Q: Which surface of the target, a DUF5675 domain-containing protein from a Bacteroidota bacterium, does this minibinder cover?

Target sequence: MELFLLRRYHSLGTNGEIYHEGRPVVKTIELPWRCNLKSVSCIPEGSYPLGIRITEARGKHLEVMNVRNRSHILFHAGNEVFKDLRGCIAPVSHHVRPGVGSFSRDALAELEALVFPVLEGKGEVMLHVCDEEEW

Starting binder: MTEIEKIYAEFAELNINAIYPGAEFEQISVEDADKEGYEDEEIKTALKEASENDGIVYKVKDLKTGKNILYVMSVDGDYYHFEV

A: A patch made mostly of loops, where the target's hydrophobic L12, L31, L37, V40 and helical F82 sit among its basic R34, K38, K83 and R86. The binder lays its first helix across this patch, with Y8 against the target's L37 and V40 and hydrogen-bonded to the K38 backbone. Its fourth strand meets the target's S39 and R86. All structures and binding outcomes here are computed, not measured.

Q: Each round mutates the working design, the best so far. The first tries F11W and N15Q in the helix. F11 rests on the target's L31, V40 and F82, and N15 hydrogen-bonds to the F82 backbone. Is the predicted binder better or worse?

A: Worse. Q15 keeps the hydrogen bond and the binder's D78 gains a salt bridge to target R86, but W11 loses L31. The larger ring may fit differently, though either mutation could be responsible.

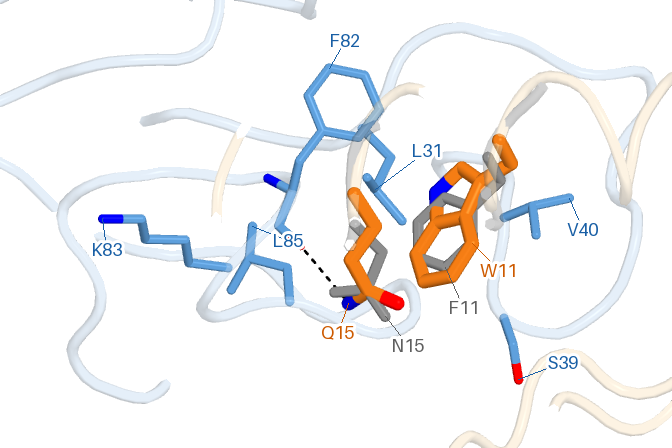
F11W and N15Q near target L31, V40 and F82, with old side chains gray, new ones orange and target residues blue. The close-ups each come from a single predicted structure, whose polar contacts are dashed; only those that persist from model to model count as bonds in the text.

Q: Next, F11L comes with D78E, on the fourth strand, where D78 only grazes the target's S39 and R86. What is the predicted effect?

A: Decline, and a large one. No reliable bound structure emerges. Leucine is hydrophobic but lacks the broad ring that may be needed to span this patch.

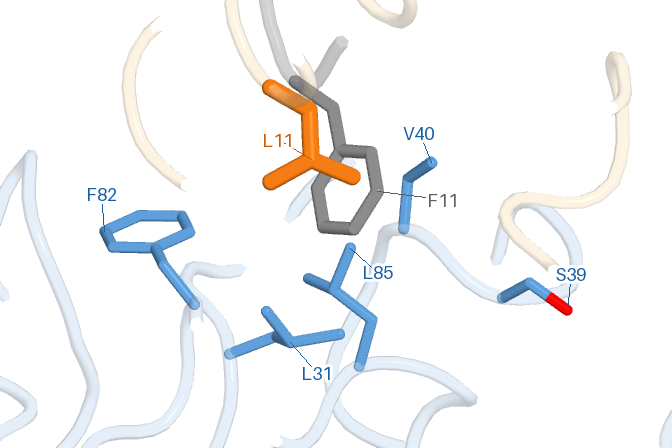
F11L beside target L31, V40 and F82.

Q: In the helix, E10 forms a salt bridge with target R34, and A18 nestles against target F82 and K83. Should E10H with A18D bind worse than the working design?

A: Yes, far worse by prediction, with no dependable placement. Histidine gives up the negative charge facing R34, while aspartate puts a charge beside an aromatic ring. Both could hurt.

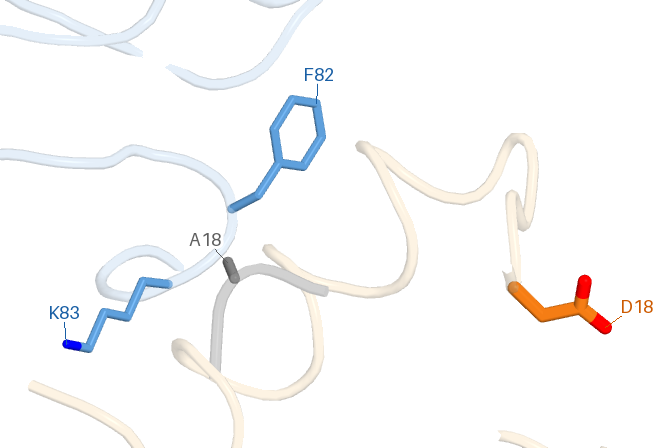
A18D overlaid on the earlier pose, near target F82 and K83.

Q: Do E10D and A18E, at those same contacts, make a better or worse binder?

A: A much worse one is predicted, its position uncertain. Aspartate retains the charge but may be too short for target R34, and glutamate may crowd target F82.

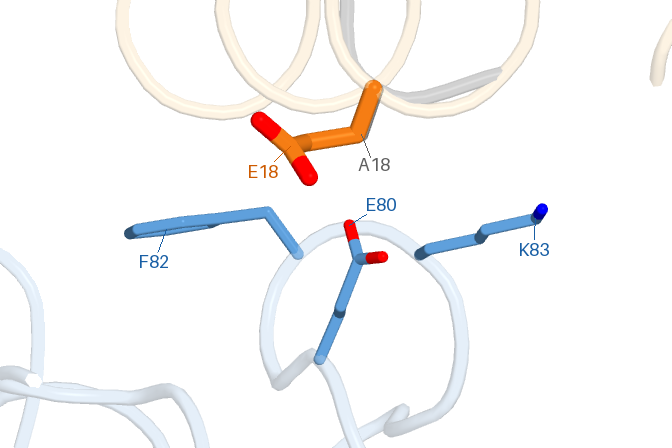
A18E overlaid on the earlier pose, near target E80, F82 and K83.

Q: F11L and A18L replace two residues that lean on target F82. What is the computed effect, in brief?

A: A steep decline, without a trustworthy complex. Both sites stay nonpolar, so shape is the likelier problem: a ring lost at one, bulk added at the other.

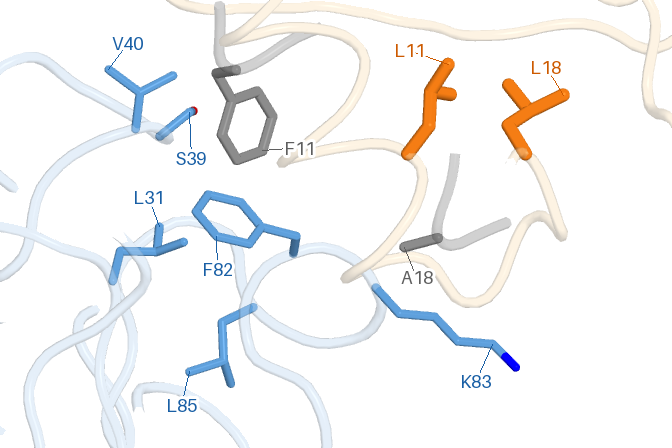
F11L and A18L overlaid on the earlier pose, near target V40, F82 and K83.

Q: Should N15R with A18L bind worse? They replace the hydrogen bond to the target's F82 backbone and the small contact with F82 and K83.

A: Yes, far worse is expected, and the binding geometry is unresolved. Arginine brings positive charge toward the target's K83 and R86, which may compound any crowding by leucine.

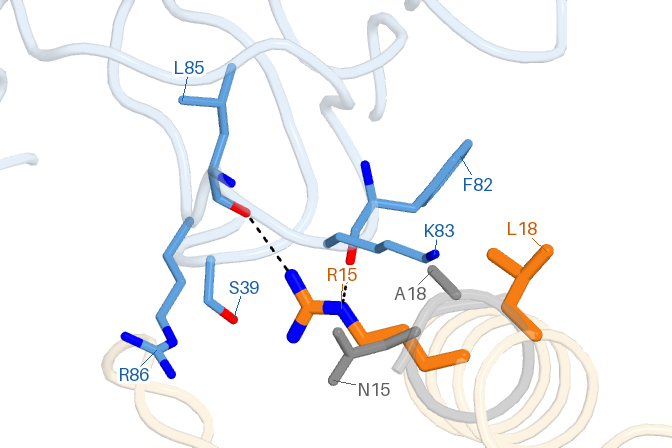
N15R and A18L near target F82, K83 and R86.

Q: Now F11W, at the target's L31, V40 and F82, is paired with D78N, on the fringe by S39 and R86. Better or worse?

A: Neither; predicted binding stays comparable. W11 keeps V40 and F82 and trades L31 for R86. N78 skims R86, and the binder's G77 gains a backbone hydrogen bond to it. Tryptophan can evidently be accommodated, so it may not explain the first round alone.

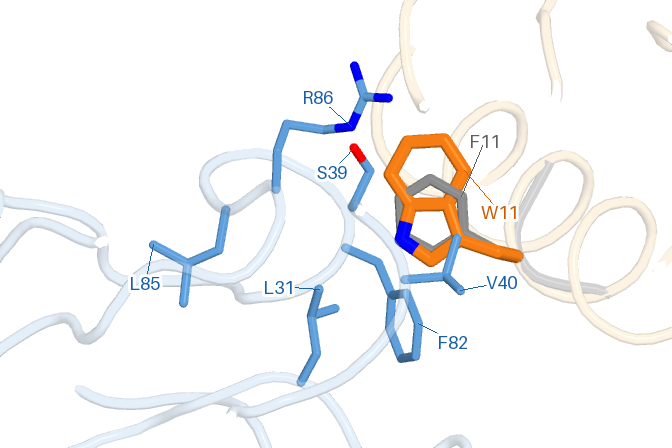
F11W among target L31, V40, F82 and R86.

Q: In the helix, I7 lies against the target's R34 and L37, and L14 against its L12 and F82. What verdict describes the prediction for I7Q with L14V?

A: Decline, a severe one, with no convincing bound arrangement. Glutamine makes a nonpolar contact polar and valine shortens another, so both plausibly erode the packing.

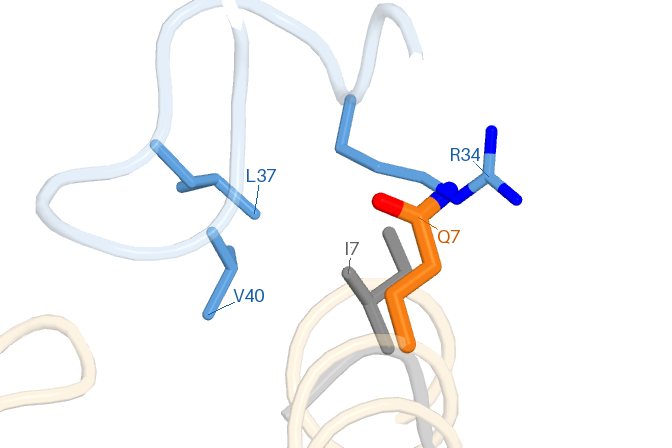
I7Q overlaid on the earlier pose, near target R34, L37 and V40.

Q: Should I7V with A18V bind worse? One trims the residue on target R34 and L37, and the other enlarges the one on F82 and K83.

A: Yes, the prediction is far worse. V7 keeps both partners, while V18 holds only K83. Losing F82 points to position 18, where a branched side chain may not fit.

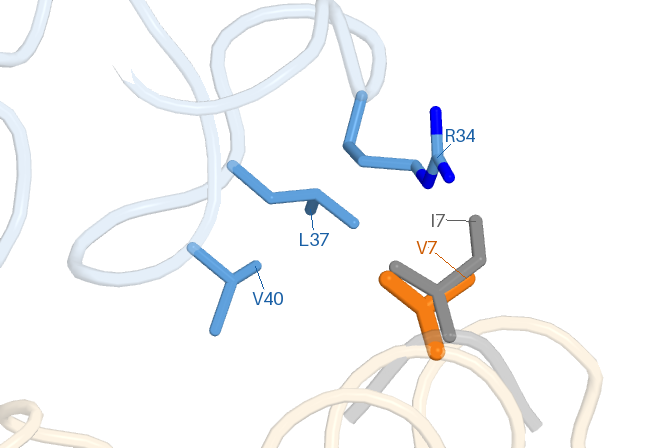
I7V beside target R34, L37 and V40.

Q: N15D alters the residue bonded to the target's F82 backbone, and D78Q the light contact with S39 and R86. Better or worse?

A: Much worse, by prediction, and the binder cannot be placed reliably. Aspartate cannot donate a hydrogen bond to a backbone carbonyl, which may matter, but its effect is inseparable from D78Q.

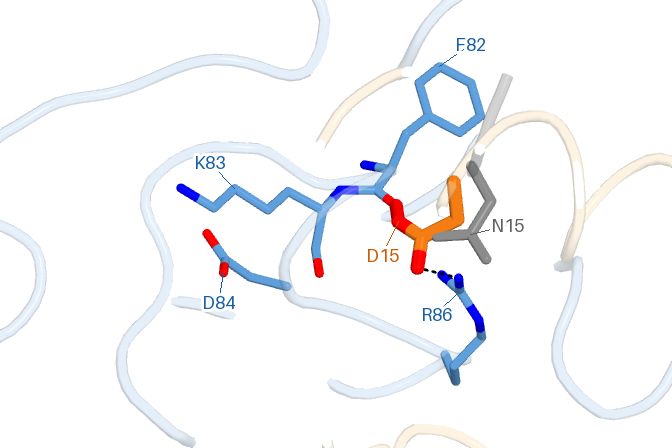
N15D near target F82, K83, D84 and R86.

Q: On the fourth strand, Y79 lies against target R86 and hydrogen-bonds to it through the backbone. Briefly, what is predicted for Y79W plus E10K, at the salt bridge to target R34?

A: A large decline, with no credible complex. Lysine probably turns attraction to R34 into repulsion, leaving the tryptophan's role unclear.

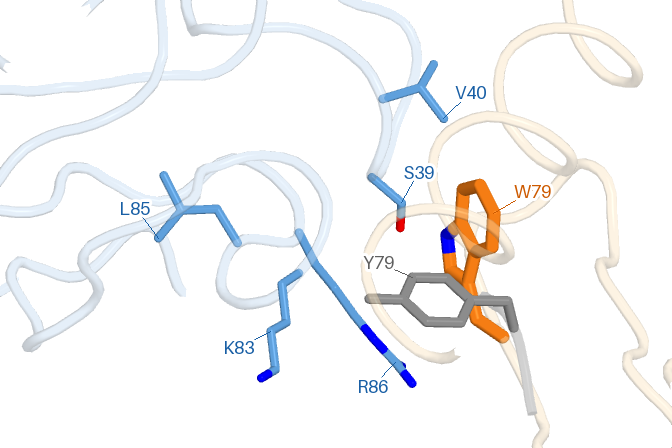
Y79W overlaid on the earlier pose, near target L85 and R86.

Q: F11 and L14 together cover the target's L12, L31, V40 and F82. Should F11M with L14I bind worse?

A: Yes, it is expected to be far worse, and its placement is doubtful. Methionine has no ring and isoleucine branches close to the backbone, suggesting again that hydrophobicity alone is insufficient.

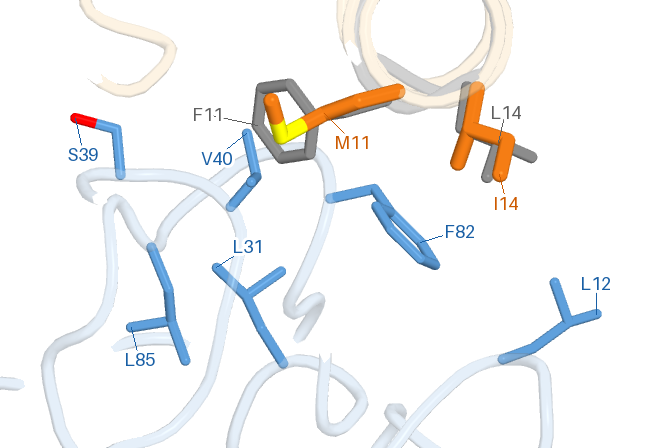
F11M and L14I overlaid on the earlier pose, near target L12, L31, V40 and F82.

Q: What about F11H, on target L31, V40 and F82, with N15M, at the hydrogen bond to the F82 backbone: better or worse?

A: Neither, as computed. H11 keeps all three partners, and M15 swaps the hydrogen bond for packing against F82. A flat ring seems to be what position 11 needs, even a polar one, and the bond from 15 appears replaceable.

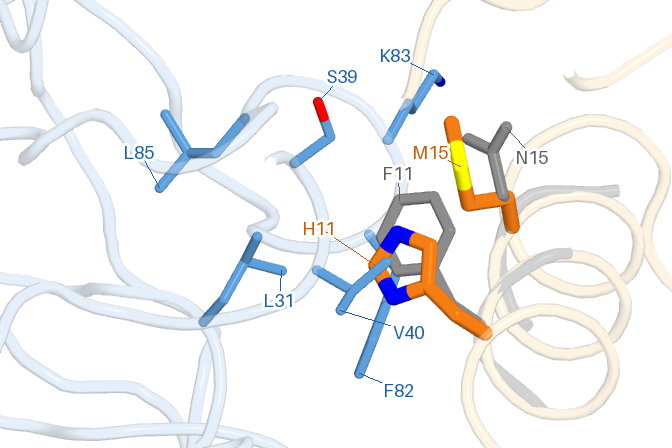
F11H and N15M near target L31, V40 and F82.

Q: F11P changes that same ring, and D76L a binder loop residue that brushes target K38 and S39. The predicted effect?

A: Decline, a drastic one, with no settled binding position. Proline removes the ring and probably distorts the helix, masking whatever L76 does.

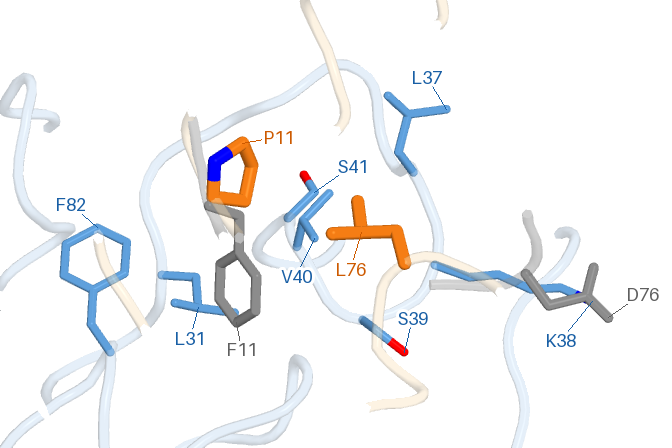
F11P and D76L overlaid on the earlier pose, near target K38, S39, V40 and F82.

Q: Should E10Y with A18E bind worse, given E10's salt bridge to target R34 and A18's contact with F82 and K83?

A: Yes, far worse in the prediction, which yields no reliable structure. Tyrosine cannot form the salt bridge, and glutamate may again be too large, despite the lysine nearby.

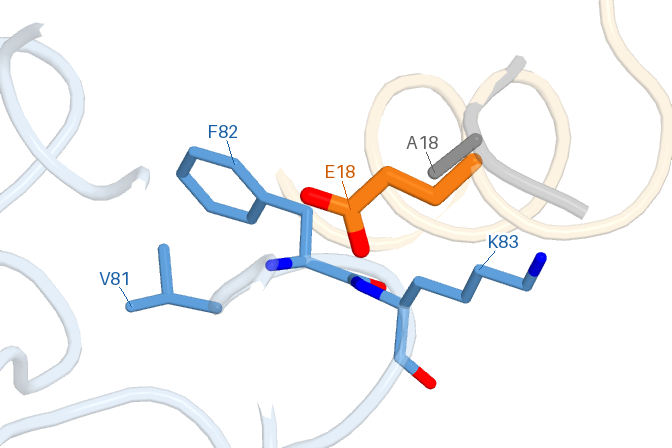
A18E overlaid on the earlier pose, near target V81, F82 and K83.

Q: N15H and D78S revisit the bond to the target's F82 backbone and the glancing contact with S39 and R86. Better or worse?

A: Neither; the predictions are similar. H15 only grazes F82 and K83, S78 just reaches R86, and the binder's F11 gains contact with R86. That packing may offset the missing hydrogen bond.

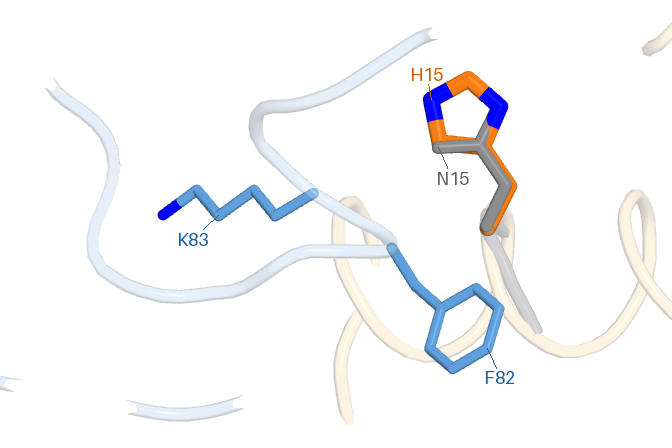
N15H beside target F82 and K83.

Q: M73, on the third strand, has no lasting target contact, while Y79 rests on target R86 and bonds to it by its backbone. What is predicted for M73L with Y79E?

A: Improvement, and this becomes the working design. E79 forms a salt bridge with R86. The binder's F11 also reaches R86, and N15 moves its hydrogen bond there from F82. Charge pairing is the likely gain, though L73, still off the interface, could help indirectly.

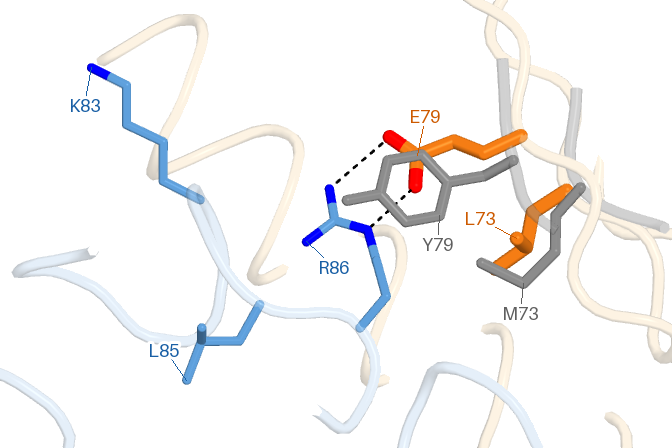
Y79E and M73L, with target K83, L85 and R86.

Q: In this design, I7 still touches target R34 and L37, and N15 bonds to target R86. Should I7V with N15S bind worse?

A: No, it is predicted to bind better, and both mutations are carried forward. V7 keeps its partners, S15 hydrogen-bonds to both R86 and the F82 backbone, and the binder's I19 now meets target K83. The small serine may let the helix settle closer, though neither mutation is tested alone. This also makes A18V the likelier culprit in the earlier I7V pairing.

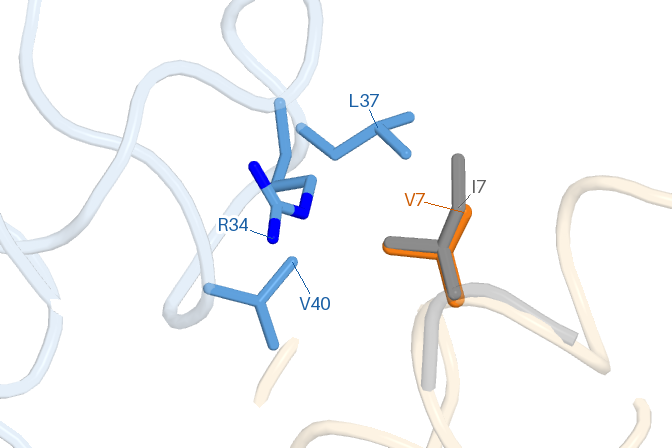
I7V next to target R34, L37 and V40.

Q: V75, in a binder loop, makes no steady target contact, and E79 both packs against target R86 and pairs with its charge. Do V75D and E79Y make a better or worse binder?

A: A far worse one is predicted. Y79 regains its original contacts and D78 forms a salt bridge with R86, but the binder's F11 and S15 lose R86, and G77 loses its backbone bond to target S39. This suggests that E79 organizes the contacts around R86, although D75, still away from the target, might disturb its own loop.

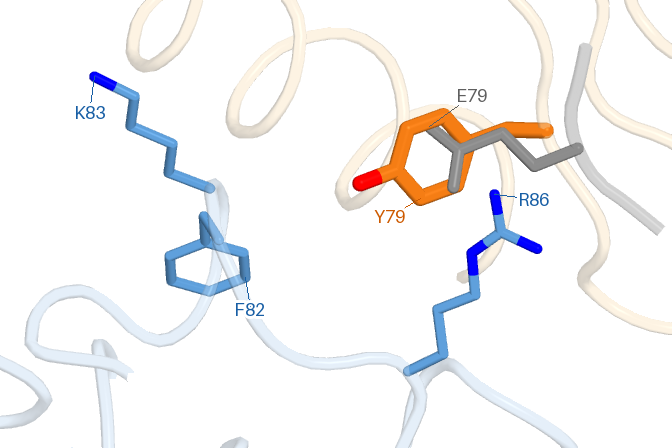
E79Y near target F82, K83 and R86.

Q: Which design comes out best overall?

A: The one carrying I7V, N15S, M73L and Y79E. Its interface is modelled with confidence, and its predicted binding is far better than at the start.

Final binder: MTEIEKVYAEFAELSINAIYPGAEFEQISVEDADKEGYEDEEIKTALKEASENDGIVYKVKDLKTGKNILYVLSVDGDEYHFEV

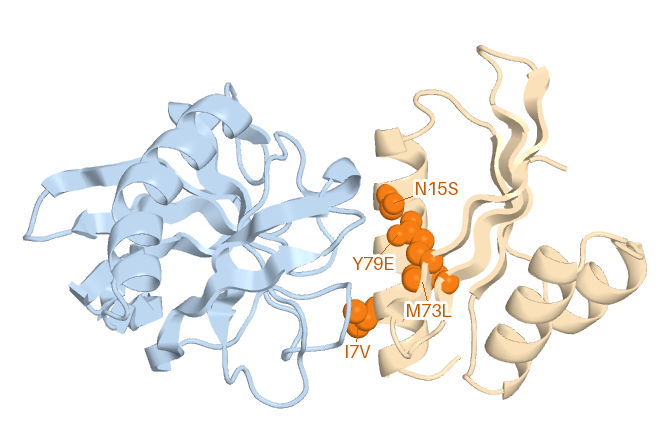
The final complex, with the target pale blue, the binder pale orange and side chains that differ from the start as orange spheres.

Q: What does this target want from a binder?

A: The predictions favor a closely fitted helix with an acid for each of two target arginines: E10 for R34 and E79 for R86. They favor an aromatic ring at binder position 11 over the target's L31, V40 and F82, leucine at 14 against L12 and F82, and valine or isoleucine at 7 against R34 and L37. Position 15 tolerates some neutral residues, with serine linking F82 and R86 in the best design, while 18 does best as alanine. The binder's Y8, I19 and G77 backbone complete the interface but are never varied.

Mutations always come in pairs, so individual blame is uncertain. Still, the predictions argue against losing the ring at 11, enlarging 18, replacing E10 or L14, and putting a charge at 15.